Side-chain changes in a nanobody against an Enterobacterales DUF6966 protein

The starting design is a nanobody (VHH) that sits against the helices of a DUF6966 domain-containing protein from Enterobacterales, using all three CDRs and a little framework. Every structure and outcome here is computed, and none has been checked by experiment.

Target: MMWKIEKILEEISILLEQNLASDWAHHIDKLRYRMNIKPDEAIVDIKGLFGGMGSLNDLVLSRNGVPLKDENNKLNELRKELYVSIRHIIK

Starting nanobody: EVQLVESGGGLVQPGGSLTLSCAASGSFSSFFYMAWYRQAPGKKRELVAGISDSGISGYMDSVKGRFTISRDNAKNSVYLQMNSLRAEDTAVYYCTAKQFFGPSPDAVYYWGQGTLVTVSS

Folding the sequences together gives this model.
Amino acid sequence: MMWKIEKILEEISILLEQNLASDWAHHIDKLRYRMNIKPDEAIVDIKGLFGGMGSLNDLVLSRNGVPLKDENNKLNELRKELYVSIRHIIK
Amino acid sequence: EVQLVESGGGLVQPGGSLTLSCAASGSFSSFFYMAWYRQAPGKKRELVAGISDSGISGYMDSVKGRFTISRDNAKNSVYLQMNSLRAEDTAVYYCTAKQFFGPSPDAVYYWGQGTLVTVSS
């Protein structure tokens, strides 16, 4: 359901803003905006978040060189929820 | 055309409370993200708290449990309730907002002029 994907993206964006990943948060917010105006293209781009090197899957939230355990666990849960949700929209 | 106006700053004793407000004018749509930054003398500007268009919020560690960000989308306004204030909270506080326009958008950011909060005995 599109509303679920939007909600997950919003949660990811806030988590990223607060944890020194504002460039990624801006990218996520661009996808949220595009969901409103060109949803077919946005869905393709959202699937691209689960690519290989350099994708959202590679992102580790860190502060002063130290990975943030709880924040990365939350990001992992949100990425899993997003993946399941986006897979159900496109066969 | 879009203007952010902060209010509610002032002088307060340690342990006291203040509520900061920021009203936006000149926009016909809700902002994707609104936030409070602060800058103390001689220090870099830092993100204090942020809130999404649907009300999902985040906080810097040193203010968690003491500060609450909220927003009123109908008024295009954001608020920062600051409790249990400490001397290290002394800073100029800036309201910010993020918005998108058009079919091929980069984000547009707006900044207020700031409001001074002084926590002193």

Numbering is sequential along each chain, not an antibody scheme. CDR2 covers target E10 and I14, CDR1 reaches target E17 and R32, and CDR3 lies over target H26, D29, K30 and Y33. Binder K98 forms salt bridges with target E17 and D29. All changes are made to the binder, on the best design so far, which I call the template.

F32E with S52R scores below the starting template. Binder F32 rests on target R32 and Y33, and S52 hydrogen-bonds to target E10. The variant has no reliable pose, so lost aromatic packing and crowding by arginine are only guesses.

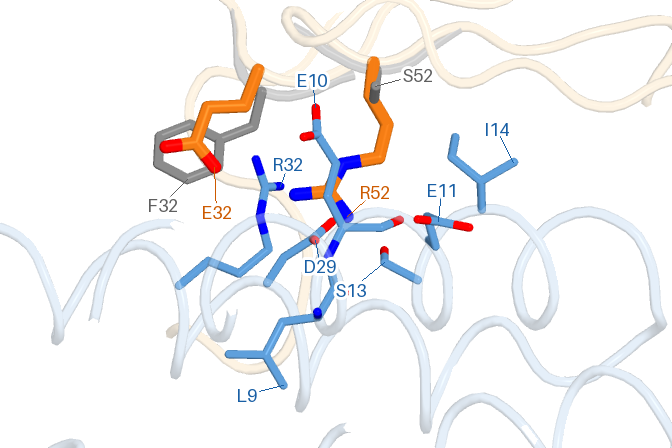
S52R and F32E overlaid on the template's pose near target E10, I14 and R32, with old side chains gray, new ones orange and target residues blue. Dashes in these pictures mark polar contacts in a single prediction; only those that persist from model to model count as bonds in the text.

With G58R and P105G, predicted affinity increases, and this becomes the template. Glycine 58 offers only a backbone hydrogen bond to target Q18, whereas arginine lies along target I14, L15 and Q18. Position 105 loosens its hold on target Y33. The arginine's long chain plausibly supplies the gain, though neither change is isolated.

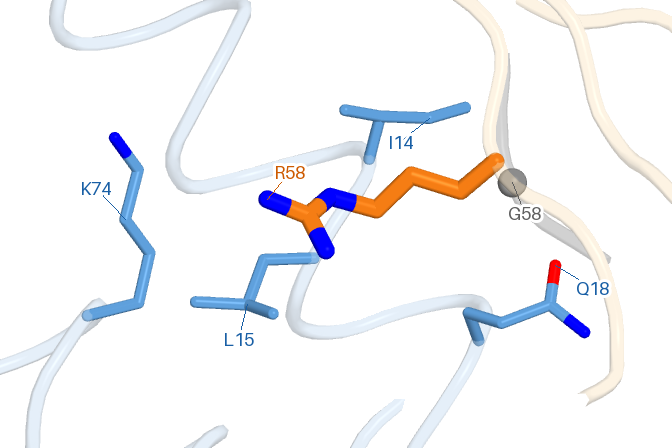
G58R with target I14, L15, Q18 and K74.

I51Y plus A107H comes out far behind in the prediction. The original residues only graze target I14 and H26, respectively. Larger rings may not fit, but there is no dependable pose to check.

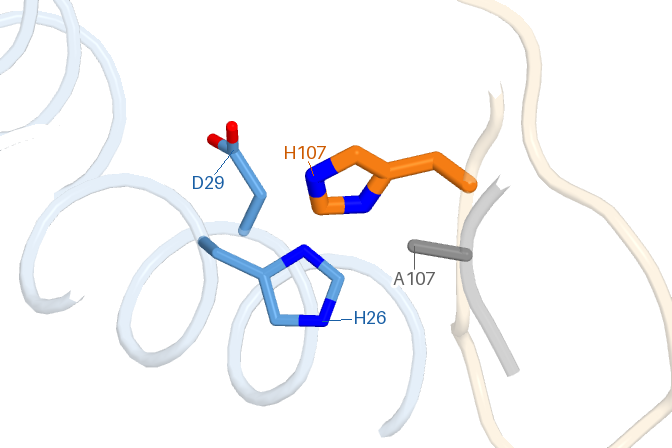
A107H beside target H26 and D29.

Combining S30G, Y33F, Q99R and A107P lowers predicted affinity. Binder F33 still rests on target I14 and E17, and binder positions 30 and 99 stay off the interface. P107 settles against target H26, D29 and K30, and binder D106 gains a salt bridge to that lysine. However, binder F32 leaves target R32 and Y33, which may offset the gains.

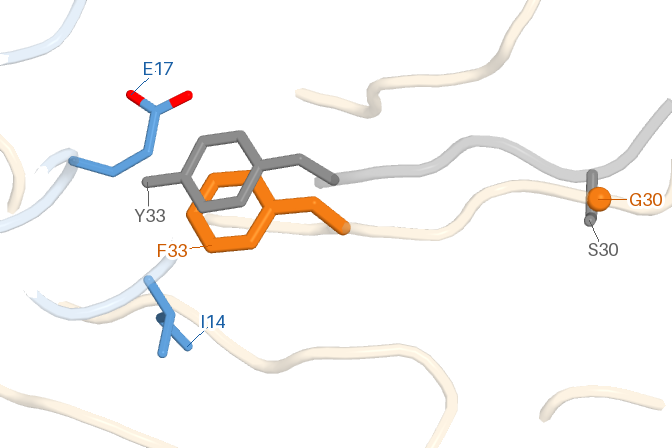
Y33F and S30G, shown with target I14 and E17.

The variant with D53S, F100Y, S104T and A107P scores far below the template. It removes the aspartate that pairs with target R32 and alters the ring lying across target H26, D29, K30 and Y33. With its placement uncertain, no single change can be blamed.

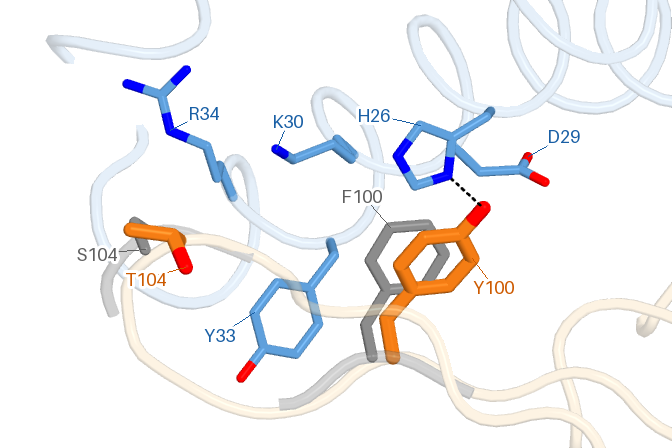
F100Y and S104T near target H26, D29, K30, Y33 and R34.

Predicted affinity is much lower with F32R, D53E, K98Y and F100K, and no convincing pose emerges. Two packing aromatics become charged, and tyrosine cannot replace K98's salt bridges to target E17 and D29. Any of these could be costly.

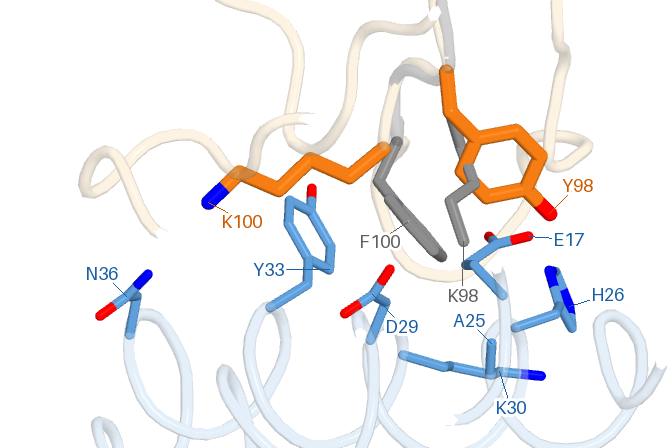
K98Y and F100K overlaid on the template's pose near target E17, H26, D29 and Y33.

Y33F and Y109R together fall far behind in the prediction. In the template, binder Y33 lies against target I14 and E17, while Y109 just brushes target H26. Those contacts do not explain why the variant lacks a reliable pose, especially as the earlier Y33F variant keeps one.

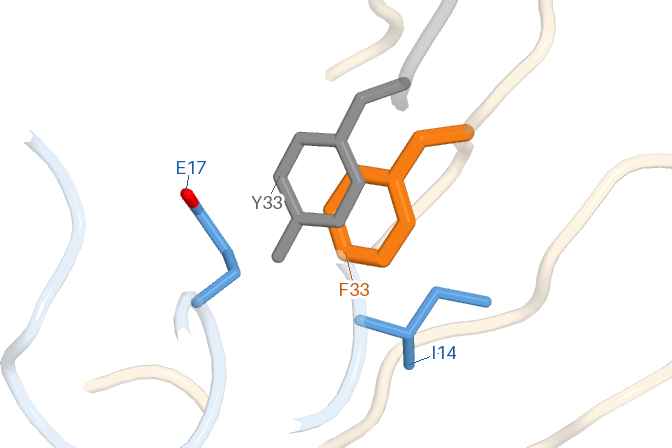
Y33F beside target I14 and E17.

With I51T, D53M, S54P and I56T, predicted affinity decreases sharply. The pose is unresolved, but the chemistry suggests several costs. Proline lacks the hydrogen-bond donors that S54 can offer target E10, methionine cannot form a salt bridge with target R32, and threonine brings less hydrophobic surface to target I14.

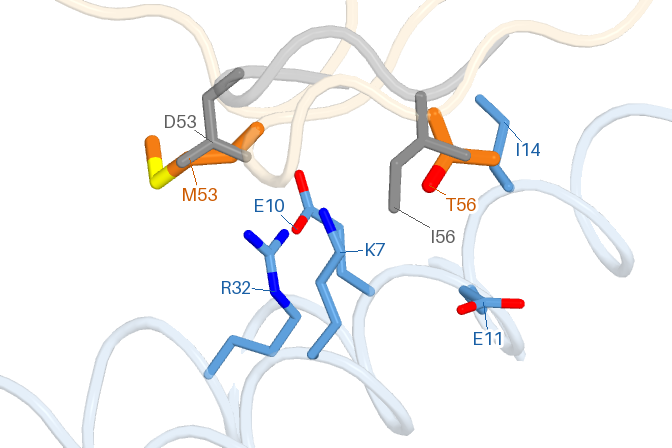
I56T and D53M overlaid on the template's pose near target E10, E11, I14 and R32.

I51L with D53K scores far below the template. Binder D53 sits near the like charges of target E6 and E10 but also pairs with target R32, so lysine may just exchange one repulsion for another. No trustworthy pose confirms this, and I51L may contribute.

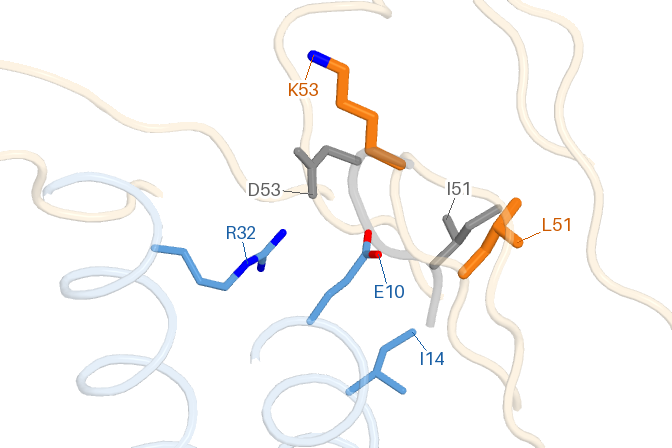
D53K and I51L with target E10, I14 and R32.

F28I, I56L, F100Y and Y109K come out ahead in the prediction, and all four enter the template. Y100 keeps the phenylalanine's packing and adds a hydrogen bond to target H26, suggesting that a ring with a polar tip suits this partly charged patch. L56 covers target E10, E11 and I14 as isoleucine does, while I28 and K109 make no lasting contact. The credit cannot be divided.

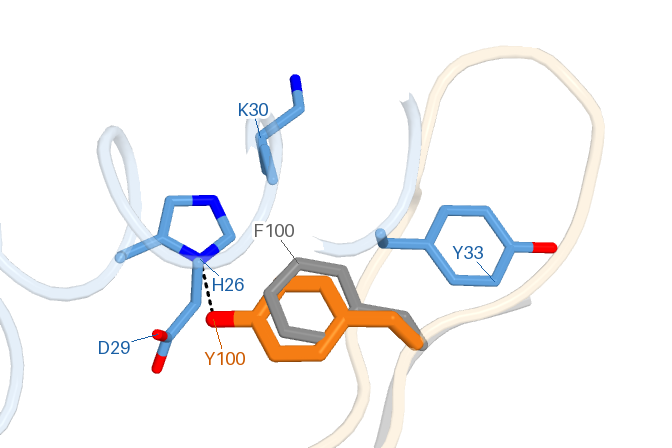
F100Y among target H26, D29, K30 and Y33.

A variant carrying L56V, Y100F, P103K and K109Y has much lower predicted affinity. The shorter valine keeps target I14 but loses E10 and E11, and F100 gives up the hydrogen bond to target H26. K103 and Y109 only skim the target, so the first two changes are the likelier causes.

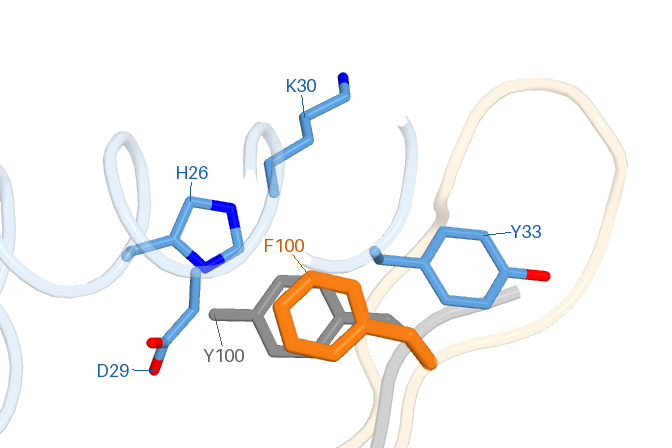
Y100F among target H26, D29, K30 and Y33.

D53S plus A107P scores below the template. Serine sheds both the repulsion from target E6 and E10 and the bridge to target R32, while proline nestles against target H26, D29 and K30. Binder Y37 and L47 gain contact with target E17, and Y100 bonds to the backbone of target D29. In exchange, binder F32 leaves target R32 and Y33, and S54 loses its backbone bond to target E10. Apparently the trade does not pay here.

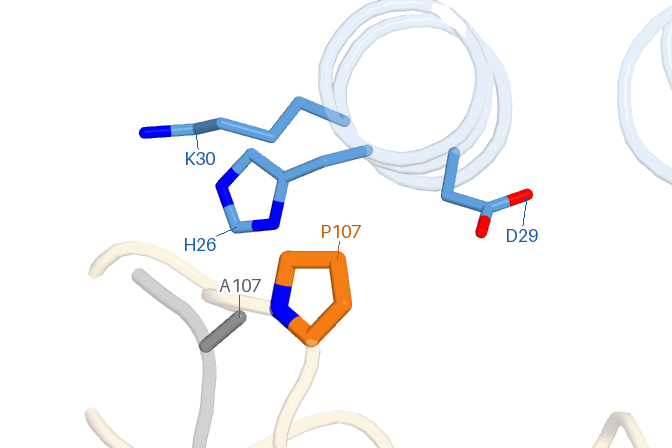
A107P with target H26, D29 and K30.

With S29A, D53S, F101D and A107P, predicted affinity is higher, making this the template. The contacts shift almost exactly as in the previous variant, so the difference lies with S29A, F101D or both. Neither new residue holds a target contact, and F101 only brushes target Y33 beforehand, so the contacts leave the reversal unexplained.

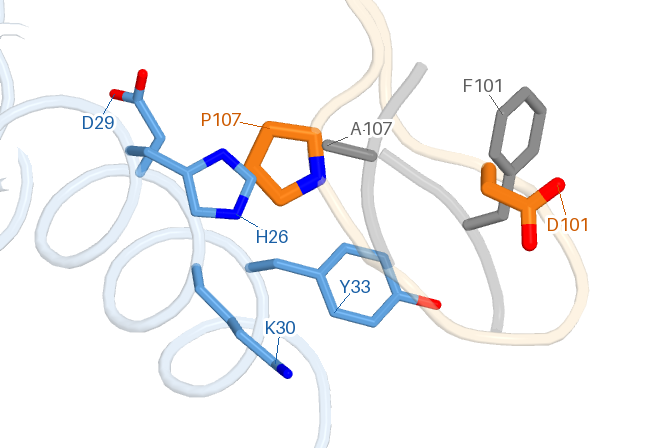
A107P and F101D, shown with target H26, D29, K30 and Y33.

S57T with K109R comes out far behind in the prediction. Binder K109 now forms a salt bridge with target E17, but arginine does too, and position 57 stays off the interface. Nothing in these contacts accounts for the drop.

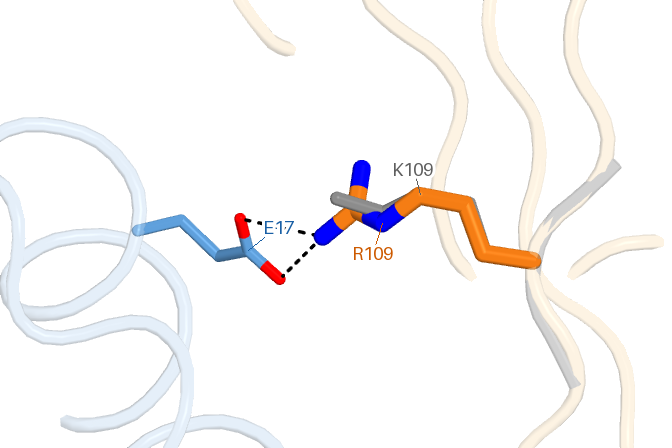
K109R beside target E17.

S53G and L56I bring a large decrease in predicted affinity. Binder G53 and S54 both gain backbone hydrogen bonds to target E10, yet I56 shifts toward target K7 and E10 and loses I14. That lost hydrophobic contact, or glycine's flexibility, may outweigh the new bonds.

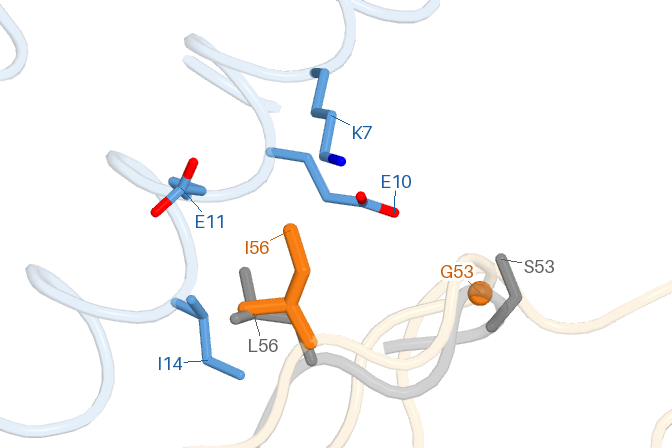
L56I and S53G with target K7, E10, E11 and I14.

The combination of L56I, Q99R, Y100F and K109R scores far below the template. Here I56 keeps target I14, so losing that contact cannot be a general explanation for isoleucine. R109 still pairs with target E17, and R99 makes no stable contact. Two hydrogen bonds disappear and may matter: binder Y100 to the backbone of target D29, and binder Y37 to target E17.

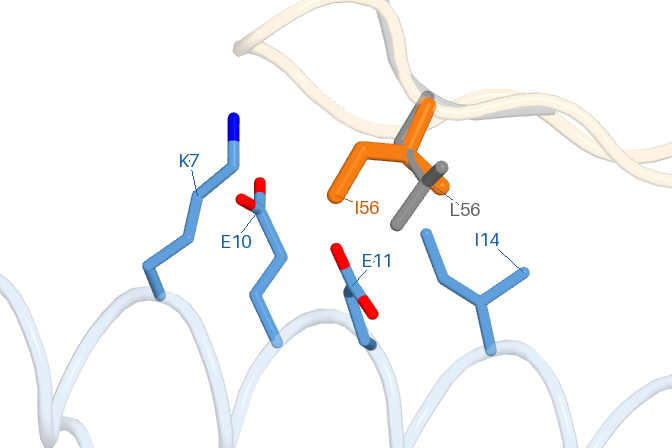
L56I with target K7, E10, E11 and I14.

The best design overall carries F28I, S29A, D53S, I56L, G58R, F100Y, F101D, P105G, A107P and Y109K. It scores far above the start, with a confidently predicted interface.

Final nanobody: EVQLVESGGGLVQPGGSLTLSCAASGSIASFFYMAWYRQAPGKKRELVAGISSSGLSRYMDSVKGRFTISRDNAKNSVYLQMNSLRAEDTAVYYCTAKQYDGPSGDPVKYWGQGTLVTVSS

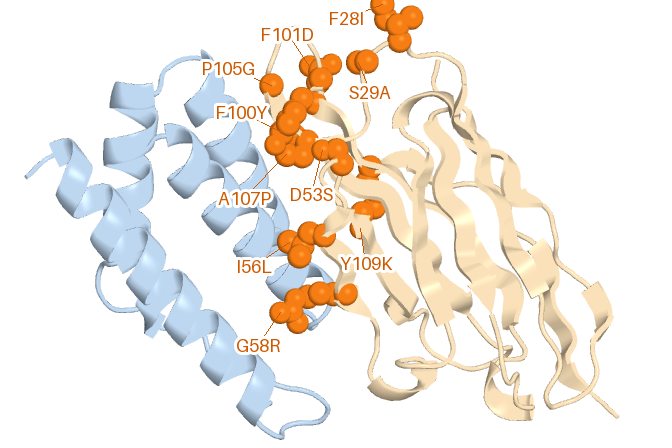
The final complex, with the target pale blue, the binder pale orange and side chains that differ from the start as orange spheres.

For this target, the predictions favor covering its I14, L15 and Q18 patch with side chains that offer plenty of nonpolar surface, here binder Y33, L47, L56 and R58. They also favor giving its acids partners: binder S52 and S54 for target E10, binder Y37, K98 and K109 for target E17, and K98 again for target D29. Over target H26 to Y33, the preferred arrangement is binder Y100, which both packs and hydrogen-bonds, with D106 pairing to target K30 and P107 packed alongside, although that proline comes out ahead only together with S29A, D53S and F101D.

The predictions argue against replacing binder I51, putting arginine at 109, exchanging L56 for a beta-branched residue, or removing the hydroxyl of Y100. Each of those appears only alongside other changes, so treat them as cautions rather than isolated effects.